# A nanobody against a bacterial ArsR/SmtB family metalloregulator

Target, an ArsR/SmtB family transcription factor: MENVLKLMKALSDETKLRIMFLLLEEELCVCELESVLGMEQSRISHALRVLRESGLISERRQAKWMFYKAADLPLALKAYLTEEAETDPRSKGDRIAASELLSSDKPRSKRCPLRDKD

Starting nanobody: QVKLQQSGGGLVQPGGSLRLSCAASESISSAYKVGWYRQAPGNQRELVATISSSGRILYADSVKGRFTISRDNAKNTVYLQMNNLEPGDTAVYYCNLLVPEGGVNLRPYWGQGTQVTVSS

Here is the predicted structure of the unmutated complex.
């Protein structure tokens, strides 16, 4: 019960839902999430910490960067969240913005120098 | 280095159809994402459609129900079927591959561009 309660509490927040929907498809760093969502880095970092502690996302360190993606979720939960991400207009706008950002000519290493795990 | 060769395009009347092709010099099966973007004069380049590595497809609202993106990994080719074309679809269309590069980067590769003109 404790793990399910953490999951449900984390997902009952619009910012965390938007992040979750992006990370079901993309592996992103904090500055990319900040750019796509138009939010301050501290708000994004806090949301990521809650999502990670809830078991919804995983992190991967590469050099100085921390990347986030959806964790290996139970199939029923993943299927539900994926369907919601595909049909929600806000999520669609976020996914378009993320795709456009990732396709920009500026390399990620120039866009997003992270120092978030010291 | 990946090279992208586009074909198709041209002049068509409203309601017409065109199919764009984009052949890659290397395998596209390992690409992070493949897609089509377009740029009309005086505008910024905008997303038309993408396919993620997991096969999930995303369309811009302006083309939903009229355009279909597909890929053929055996031919290393990405396609865009454009139906019920409108004058607002007039643009240069670019295919795009996002390829993982060592470290943290995704390298975008772009085709040379294909003009699509819809005029009555």
């Amino acid at each position: 019960m404790e793990n399910v309660l953490k999951l449900m509490k984390a997902l009952s927040d619009e910012t965390k839902l938007r992040i979750m929907f992006l990370l079901l498809e993309e592996e992103l760093c904090v500055c990319e999430l900040e750019s796509v969502l138009g939010m301050e880095q501290s708000r994004i970092s806090h949301a990521l910490r809650v999502l990670r502690e809830s078991g919804l996302i995983s992190e991967r360190r590469q050099a100085k960067w921390m990347f986030y993606k959806a964790a290996d979720l139970p199939l029923a939960l993943k299927a539900y969240l994926t369907e919601e991400a595909e049909t929600d207009p806000r999520s669609k706008g976020d996914r378009i913005a993320a795709s456009e950002l990732l396709s920009s000519d500026k390399p990620r290493s120039k866009r997003c120098p992270l120092r978030d795990k010291d | 280095q990946v090279k992208l060769q586009q074909s198709g395009g041209g002049l068509v009347q409203p309601g017409g159809s065109l199919r764009l092709s984009c052949a890659a010099s290397e395998s596209i099966s390992s690409a992070y994402k493949v897609g089509w973007y377009r740029q009309a004069p005086g505008n910024q380049r905008e997303l038309v459609a993408t396919i993620s590595s997991s096969g999930r497809i995303l369309y811009a609202d302006s083309v939903k129900g009229r355009f279909t993106i597909s890929r053929d990994n055996a031919k290393n080719t990405v396609y865009l079927q454009m139906n019920n074309l409108e004058p607002g679809d007039t643009a240069v269309y670019y295919c795009n591959l996002l390829v993982p590069e060592g470290g943290v980067n995704l390298r975008p590769y772009w085709g040379q561009g294909t003009q699509v003109t819809v005029s009555s």

Both chains are numbered sequentially, without an antibody numbering scheme. The site on the target comprised an acidic stretch, Glu25 to Glu27; a helical face from Lys92 to Ser103; and a patch around Gln62, Trp65, Phe67 and Arg108. The binder's CDR1 met the acidic stretch, CDR2 and the framework lay along the helix, and CDR3 reached from the helix to the patch. All structures and changes in binding described here were computed rather than measured.

1. The first variant introduced Ser52Arg + Leu98Ile into the starting design, the initial baseline. Binder Ser52 had grazed target Glu25, while Leu98 had rested on target Leu102 and Ser103. The pair greatly worsened predicted binding and was dropped. No reliable pose emerged; the long arginine may have crowded the edge of the acidic stretch, but neither mutation was tested alone.

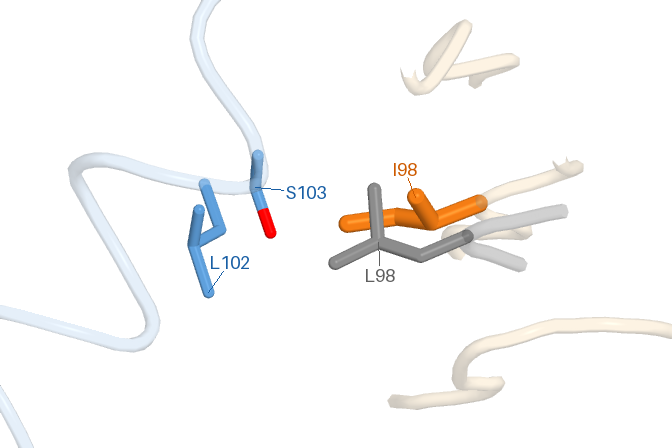
Leu98Ile beside target Leu102 and Ser103, with the old side chain gray, the new one orange and target residues blue. In every panel, a dashed line is a polar contact in that particular model; the description keeps to bonds found in a majority of the models.

2. Tyr32Phe + Leu58Tyr altered CDR1 and CDR2. Binder Tyr32 had hydrogen-bonded to target Glu26 and the Glu27 backbone, and Leu58 had lain against target Lys92, Arg95 and Ile96. The mutations severely compromised predicted affinity and were discarded. The complex could not be modelled with confidence. Phenylalanine lacks the hydroxyl for those hydrogen bonds, though a bulkier residue against the helix could also have been responsible.

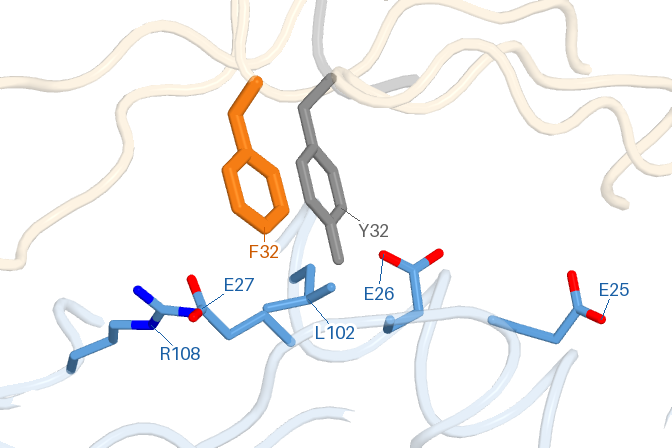
Tyr32Phe among target Glu25, Glu26, Glu27, Leu102 and Arg108.

3. Arg56His + Asn105Leu replaced two polar binder residues. Arg56 had formed a salt bridge with target Glu86, close to the like-charged Arg95, and Asn105 had hydrogen-bonded to the target backbone at Arg108 and Ser109. Bearing these substitutions, the binder was predicted to bind less strongly, so the baseline stood. His56 hydrogen-bonded to target Glu25 and Glu86, and Leu105 leaned on target Trp65. These gains apparently did not repay the loss of the bonds from binder Asn105 and Tyr32, and of the bridge from binder Lys33 to target Glu25.

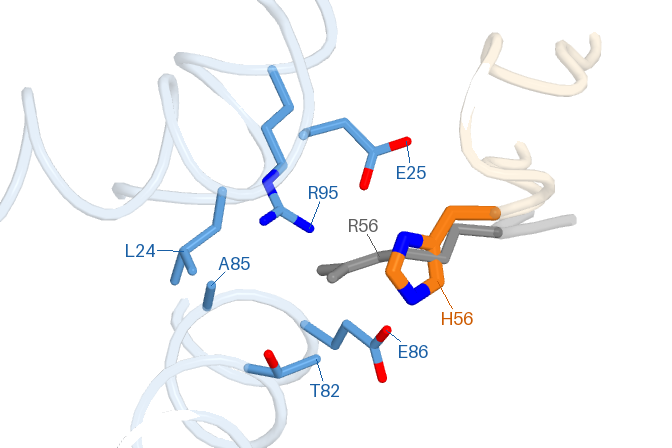
Arg56His with target Glu25, Thr82, Glu86 and Arg95.

4. Lys33Arg + Leu58Tyr came next. Binder Lys33 had bridged target Glu25 and Glu26 and hydrogen-bonded to Ser99, while binder Leu58 had covered part of the helix. The pair sharply impaired predicted binding and was set aside. No dependable pose was found. Arginine preserves the charge, so either its larger, flatter head group or the tyrosine shared with variant 2 may have fitted poorly.

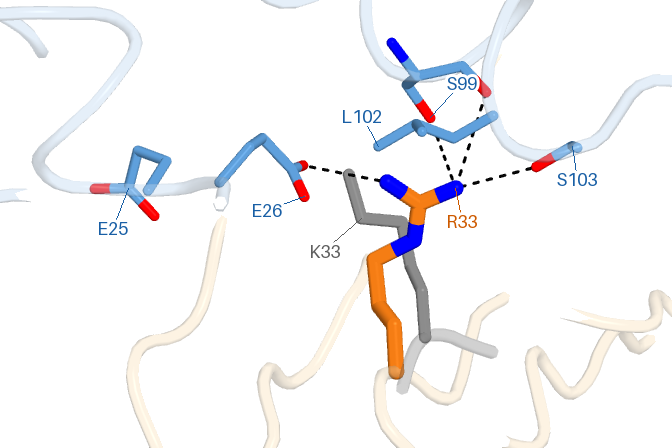
Lys33Arg with target Glu25, Glu26 and Ser99.

5. Consider Pro100Arg + Pro108Asn, both in CDR3. Pro100 had made no lasting target contact, and Pro108 had rested on target Ser103. Predicted binding improved, and this variant became the baseline. Arg100 formed a salt bridge with target Glu26, while Asn108 kept the Ser103 contact and hydrogen-bonded to the target backbone at Leu102 and Ser104. A complementary charge and an amide able to bond to backbone plausibly outweighed the loss of some CDR1 bonds to the acidic stretch.

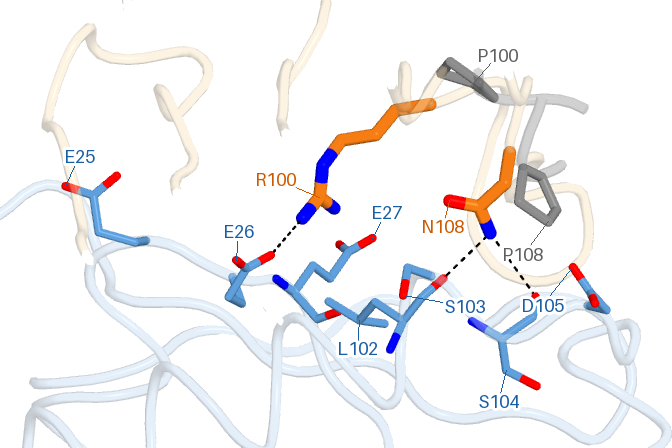
Pro108Asn and Pro100Arg with target Glu25 to Glu27 and Leu102 to Asp105.

6. Arg56Met + Gly103Ser changed CDR2 and CDR3. Binder Arg56 had touched target Glu25 and Thr82 and paired with Glu86; the backbone of binder Gly103 had bonded to target Gln62 and Arg108. The mutations boosted predicted affinity, and both were carried forward. Met56 nestled against target Leu24, Glu25 and Thr82. Binder Ser103 hydrogen-bonded to target Gln62 and, through its backbone, Arg60, while binder Tyr32 regained its bond to the target Glu27 backbone. The Glu86 salt bridge thus seemed dispensable, perhaps because methionine offered packing without a positive charge near target Arg95.

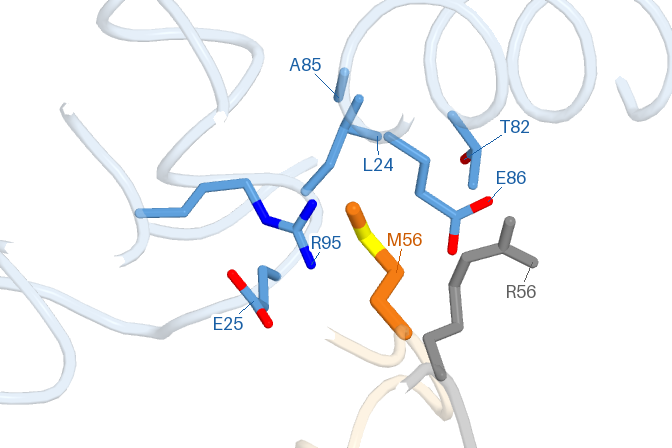
Arg56Met with target Leu24, Glu25, Thr82, Glu86 and Arg95.

7. Tyr32Val + Leu58Glu replaced the binder tyrosine bonded to the target Glu27 backbone and the leucine lying on target Arg95 and Ile96. With these substitutions, the binder was expected to bind less strongly, and neither was kept. Val32 only brushed target Glu26. Glu58 formed a salt bridge with target Arg95 but lost Ile96. The new ion pair probably could not make up for both the hydrophobic contact and the reach of tyrosine.

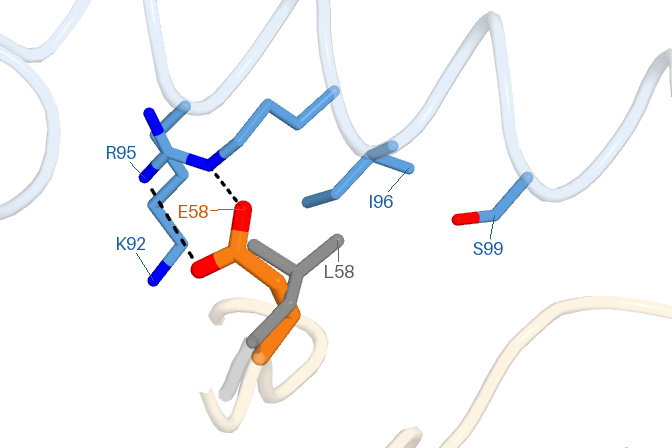
Leu58Glu against target Lys92, Arg95, Ile96 and Ser99.

8. Tyr32Asp + Lys33Gln changed adjacent CDR1 residues, which together had engaged target Glu25, Glu26, Ser99 and the Glu27 backbone. Computed binding was greatly impaired, and the baseline remained. The binder could not be placed reliably. Removing a positive charge and adding a negative one opposite three glutamates would be expected to replace attraction with repulsion.

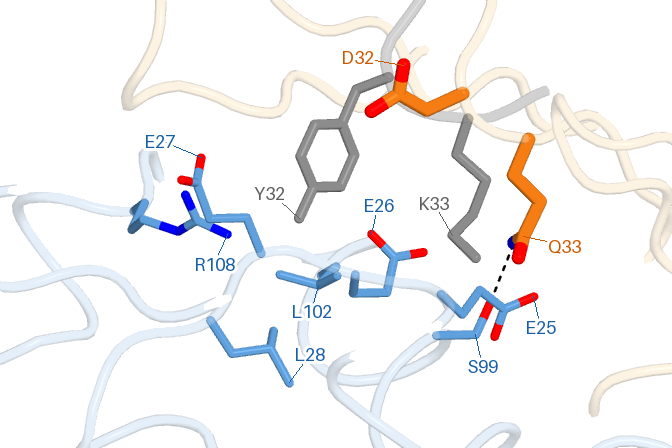
Tyr32Asp and Lys33Gln with target Glu25 to Leu28 and Ser99.

9. Consider next Lys33Tyr + Ser52Tyr. Binder Lys33 had linked target Glu25, Glu26 and Ser99, and binder Ser52 had sat against that same Glu25. Predicted binding became far worse, and the variant was dropped. No trustworthy structure resulted, but two aromatic rings may have been too bulky here, and neither could supply the charge of lysine.

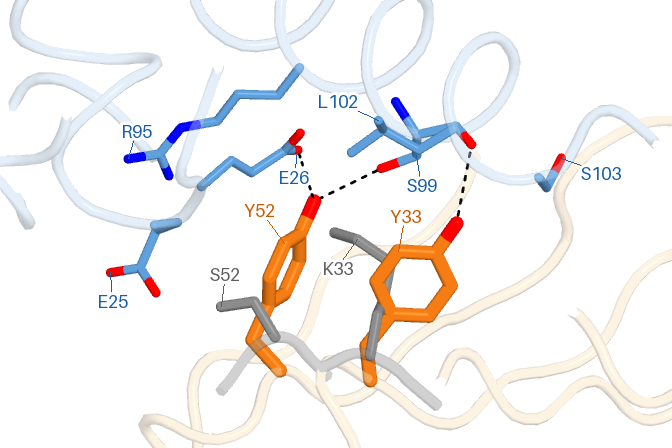
Ser52Tyr and Lys33Tyr with target Glu25, Glu26, Arg95 and Ser99.

10. Lys33Gln + Ser54Asn replaced the same bridging lysine and a CDR2 serine that had hydrogen-bonded to the target Glu25 backbone. The mutations badly compromised predicted affinity and were not retained. Again the pose was uncertain. Every variant lacking binder Lys33 had behaved this way, which suggested that its ammonium group anchored the interface, although each had also carried a second mutation.

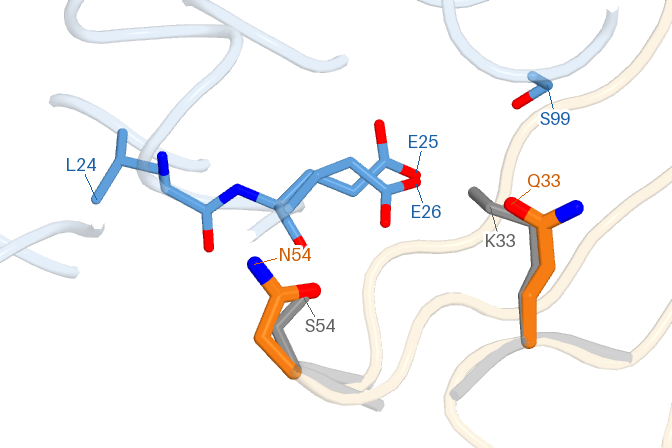
Lys33Gln and Ser54Asn, laid onto the earlier design's pose, with target Leu24, Glu25, Glu26 and Ser99.

11. Leu98Val + Asn108Tyr altered CDR3 at the end of the target helix. Binder Leu98 had touched target Leu102, and Asn108 had hydrogen-bonded to the target backbone from Leu102 to Ser104. Bearing this pair, the binder was predicted to bind far less strongly, and the baseline held. Val98 made no persistent target contact. Tyr108 spread over target Leu102 to Asp105 and bonded to Arg111, but kept only the Leu102 backbone bond. Valine was probably too short, and broad aromatic contact may have been a poor substitute for the amide's bonds.

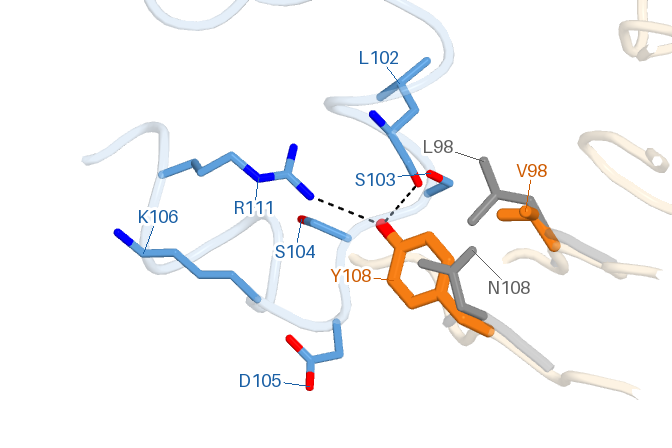
Asn108Tyr and Leu98Val with target Leu102 to Lys106 and Arg111.

12. Leu98Pro + Ser103Trp followed. Binder Leu98 had contacted target Leu102, and binder Ser103 had bonded to target Arg60 and Gln62. The pair impaired modelled binding and was discarded. Pro98 still reached target Leu102, while Trp103 lay on target Gln62 and Ala63 without either hydrogen bond. Losing those bonds may have been costly, as may proline's constraint on the backbone.

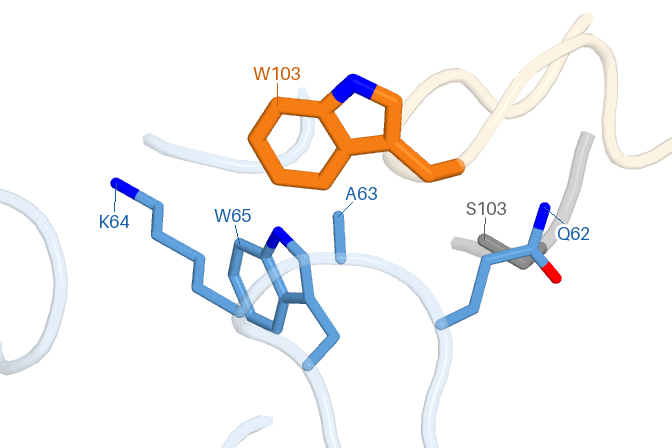
Ser103Trp, with the old binder laid onto the new pose, beside target Gln62 to Trp65.

13. Consider Val34Leu + Leu98Ile. Binder Val34 had made no stable target contact, and Leu98 had rested on target Leu102. Predicted binding improved, and both mutations entered the baseline. Ile98 touched target Leu102 and Ser103. Leu34 stayed off the interface, but its neighbours gained packing, Tyr32 on target Glu26 and Leu102, and Lys33 on target Ser99. A small internal rearrangement may have seated CDR1 better. The result also pointed to Ser52Arg as the likelier liability in variant 1.

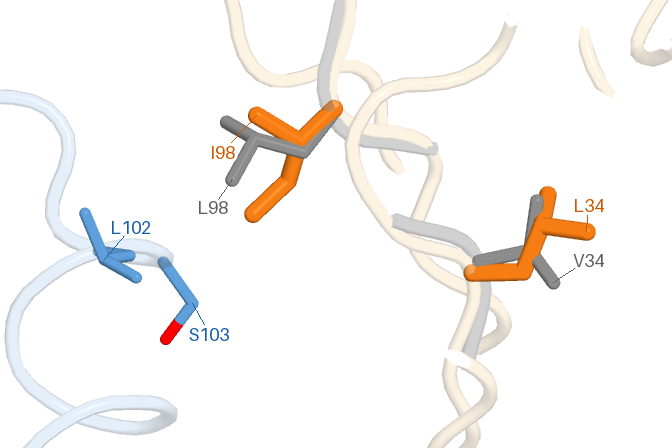
Leu98Ile and Val34Leu with target Leu102 and Ser103.

14. Ile57Pro + Ile98Phe replaced two binder isoleucines. The backbone of Ile57 had bonded to target Arg95, and Ile98 had contacted target Leu102 and Ser103. The mutations heavily compromised predicted affinity and were dropped. Pro57 kept the backbone bond, but Phe98 touched only target Leu102, and the packing just gained by CDR1 disappeared. The large ring may have displaced that loop, although proline could also have strained CDR2.

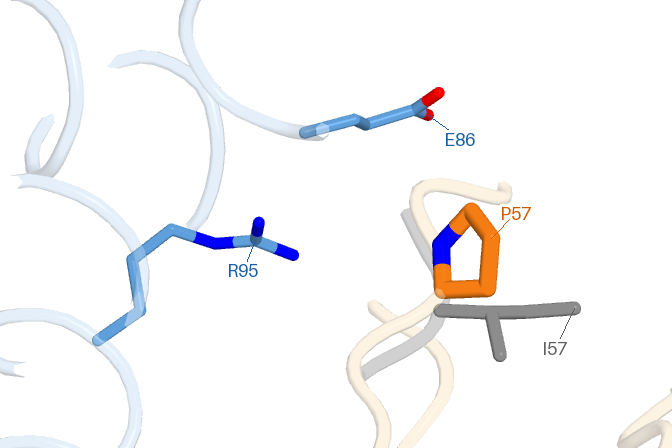
Ile57Pro with target Glu86 and Arg95.

15. Tyr32Trp + Ser54Thr enlarged two binder side chains. Tyr32 had lain on target Glu26 and Leu102 and bonded to the Glu27 backbone; Ser54 had bonded to the target Glu25 backbone. So substituted, the binder was predicted to bind less strongly, leaving the baseline unchanged. Trp32 kept the packing without the hydrogen bond, and Thr54 added a bond to the target Leu24 backbone. However, binder Lys33 lost its bridge to target Glu25, and binder Ser52 its bonds to target Glu25 and Glu26. The extra bulk probably disturbed this polar network.

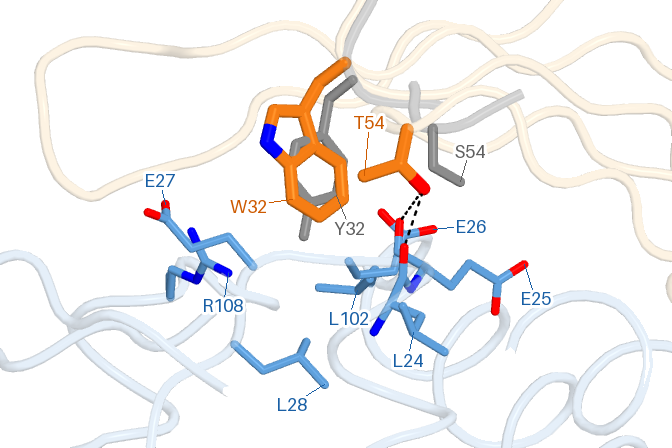
Tyr32Trp and Ser54Thr with target Leu24 to Leu28 and Leu102.

16. Ser54Asp + Ser103Asn replaced two binder serines, the first bonded to the target Glu25 backbone and the second to target Arg60 and Gln62. The pair was predicted to impair binding and was not kept. Asp54 only skimmed target Leu24 and Lys78, Asn103 lost the hydrogen bond to target Gln62, and binder Ser52 again lost its bonds. Repulsion between aspartate and the acidic stretch was a plausible contributor.

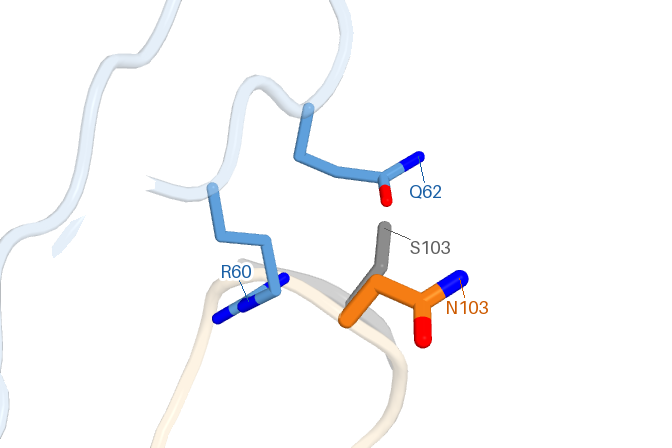
Ser103Asn with target Arg60 and Gln62.

The best design was variant 13, which carried Val34Leu + Arg56Met + Leu98Ile + Pro100Arg + Gly103Ser + Pro108Asn. Its predicted binding was far better than that of the starting nanobody, and its interface was modelled with confidence.

Final nanobody: QVKLQQSGGGLVQPGGSLRLSCAASESISSAYKLGWYRQAPGNQRELVATISSSGMILYADSVKGRFTISRDNAKNTVYLQMNNLEPGDTAVYYCNLIVREGSVNLRNYWGQGTQVTVSS

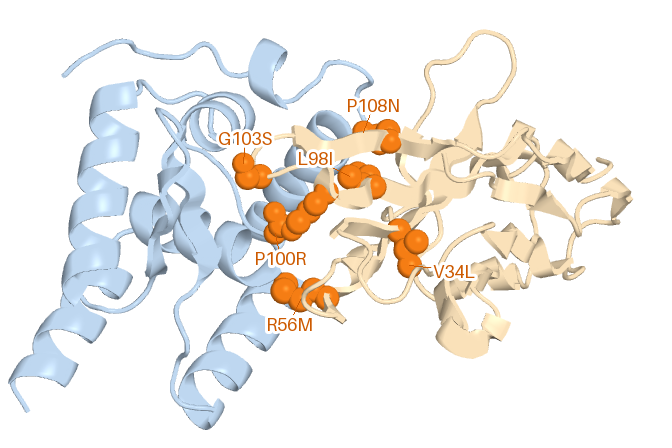
The final complex, with the target pale blue, the binder pale orange and side chains that differ from the start as orange spheres.

The predictions favored a binder that met the target's acidic stretch with positive charge and hydroxyl groups. Binder Lys33 bridged target Glu25 and Glu26, binder Arg100 ultimately paired with target Glu27, and binder Tyr32, Ser52 and Ser54 supplied hydrogen bonds. Nonpolar side chains of moderate size suited the flanks: Met56 against target Leu24 and Thr82, Leu58 against target Ile96, and Ile98 against target Leu102. In CDR3, the binder's small polar Ser103, Asn105 and Asn108 bonded to target Gln62 and the target backbone, while binder Val104, never varied, lay on target Trp65 and Phe67.

The predictions disfavored variants that replaced binder Lys33 or Tyr32, brought bulk or negative charge to the acidic stretch, exchanged CDR3 hydrogen bonds for larger nonpolar surfaces, or departed from leucine or isoleucine at binder position 98. Because mutations always came in pairs, these preferences at single positions remained inferences.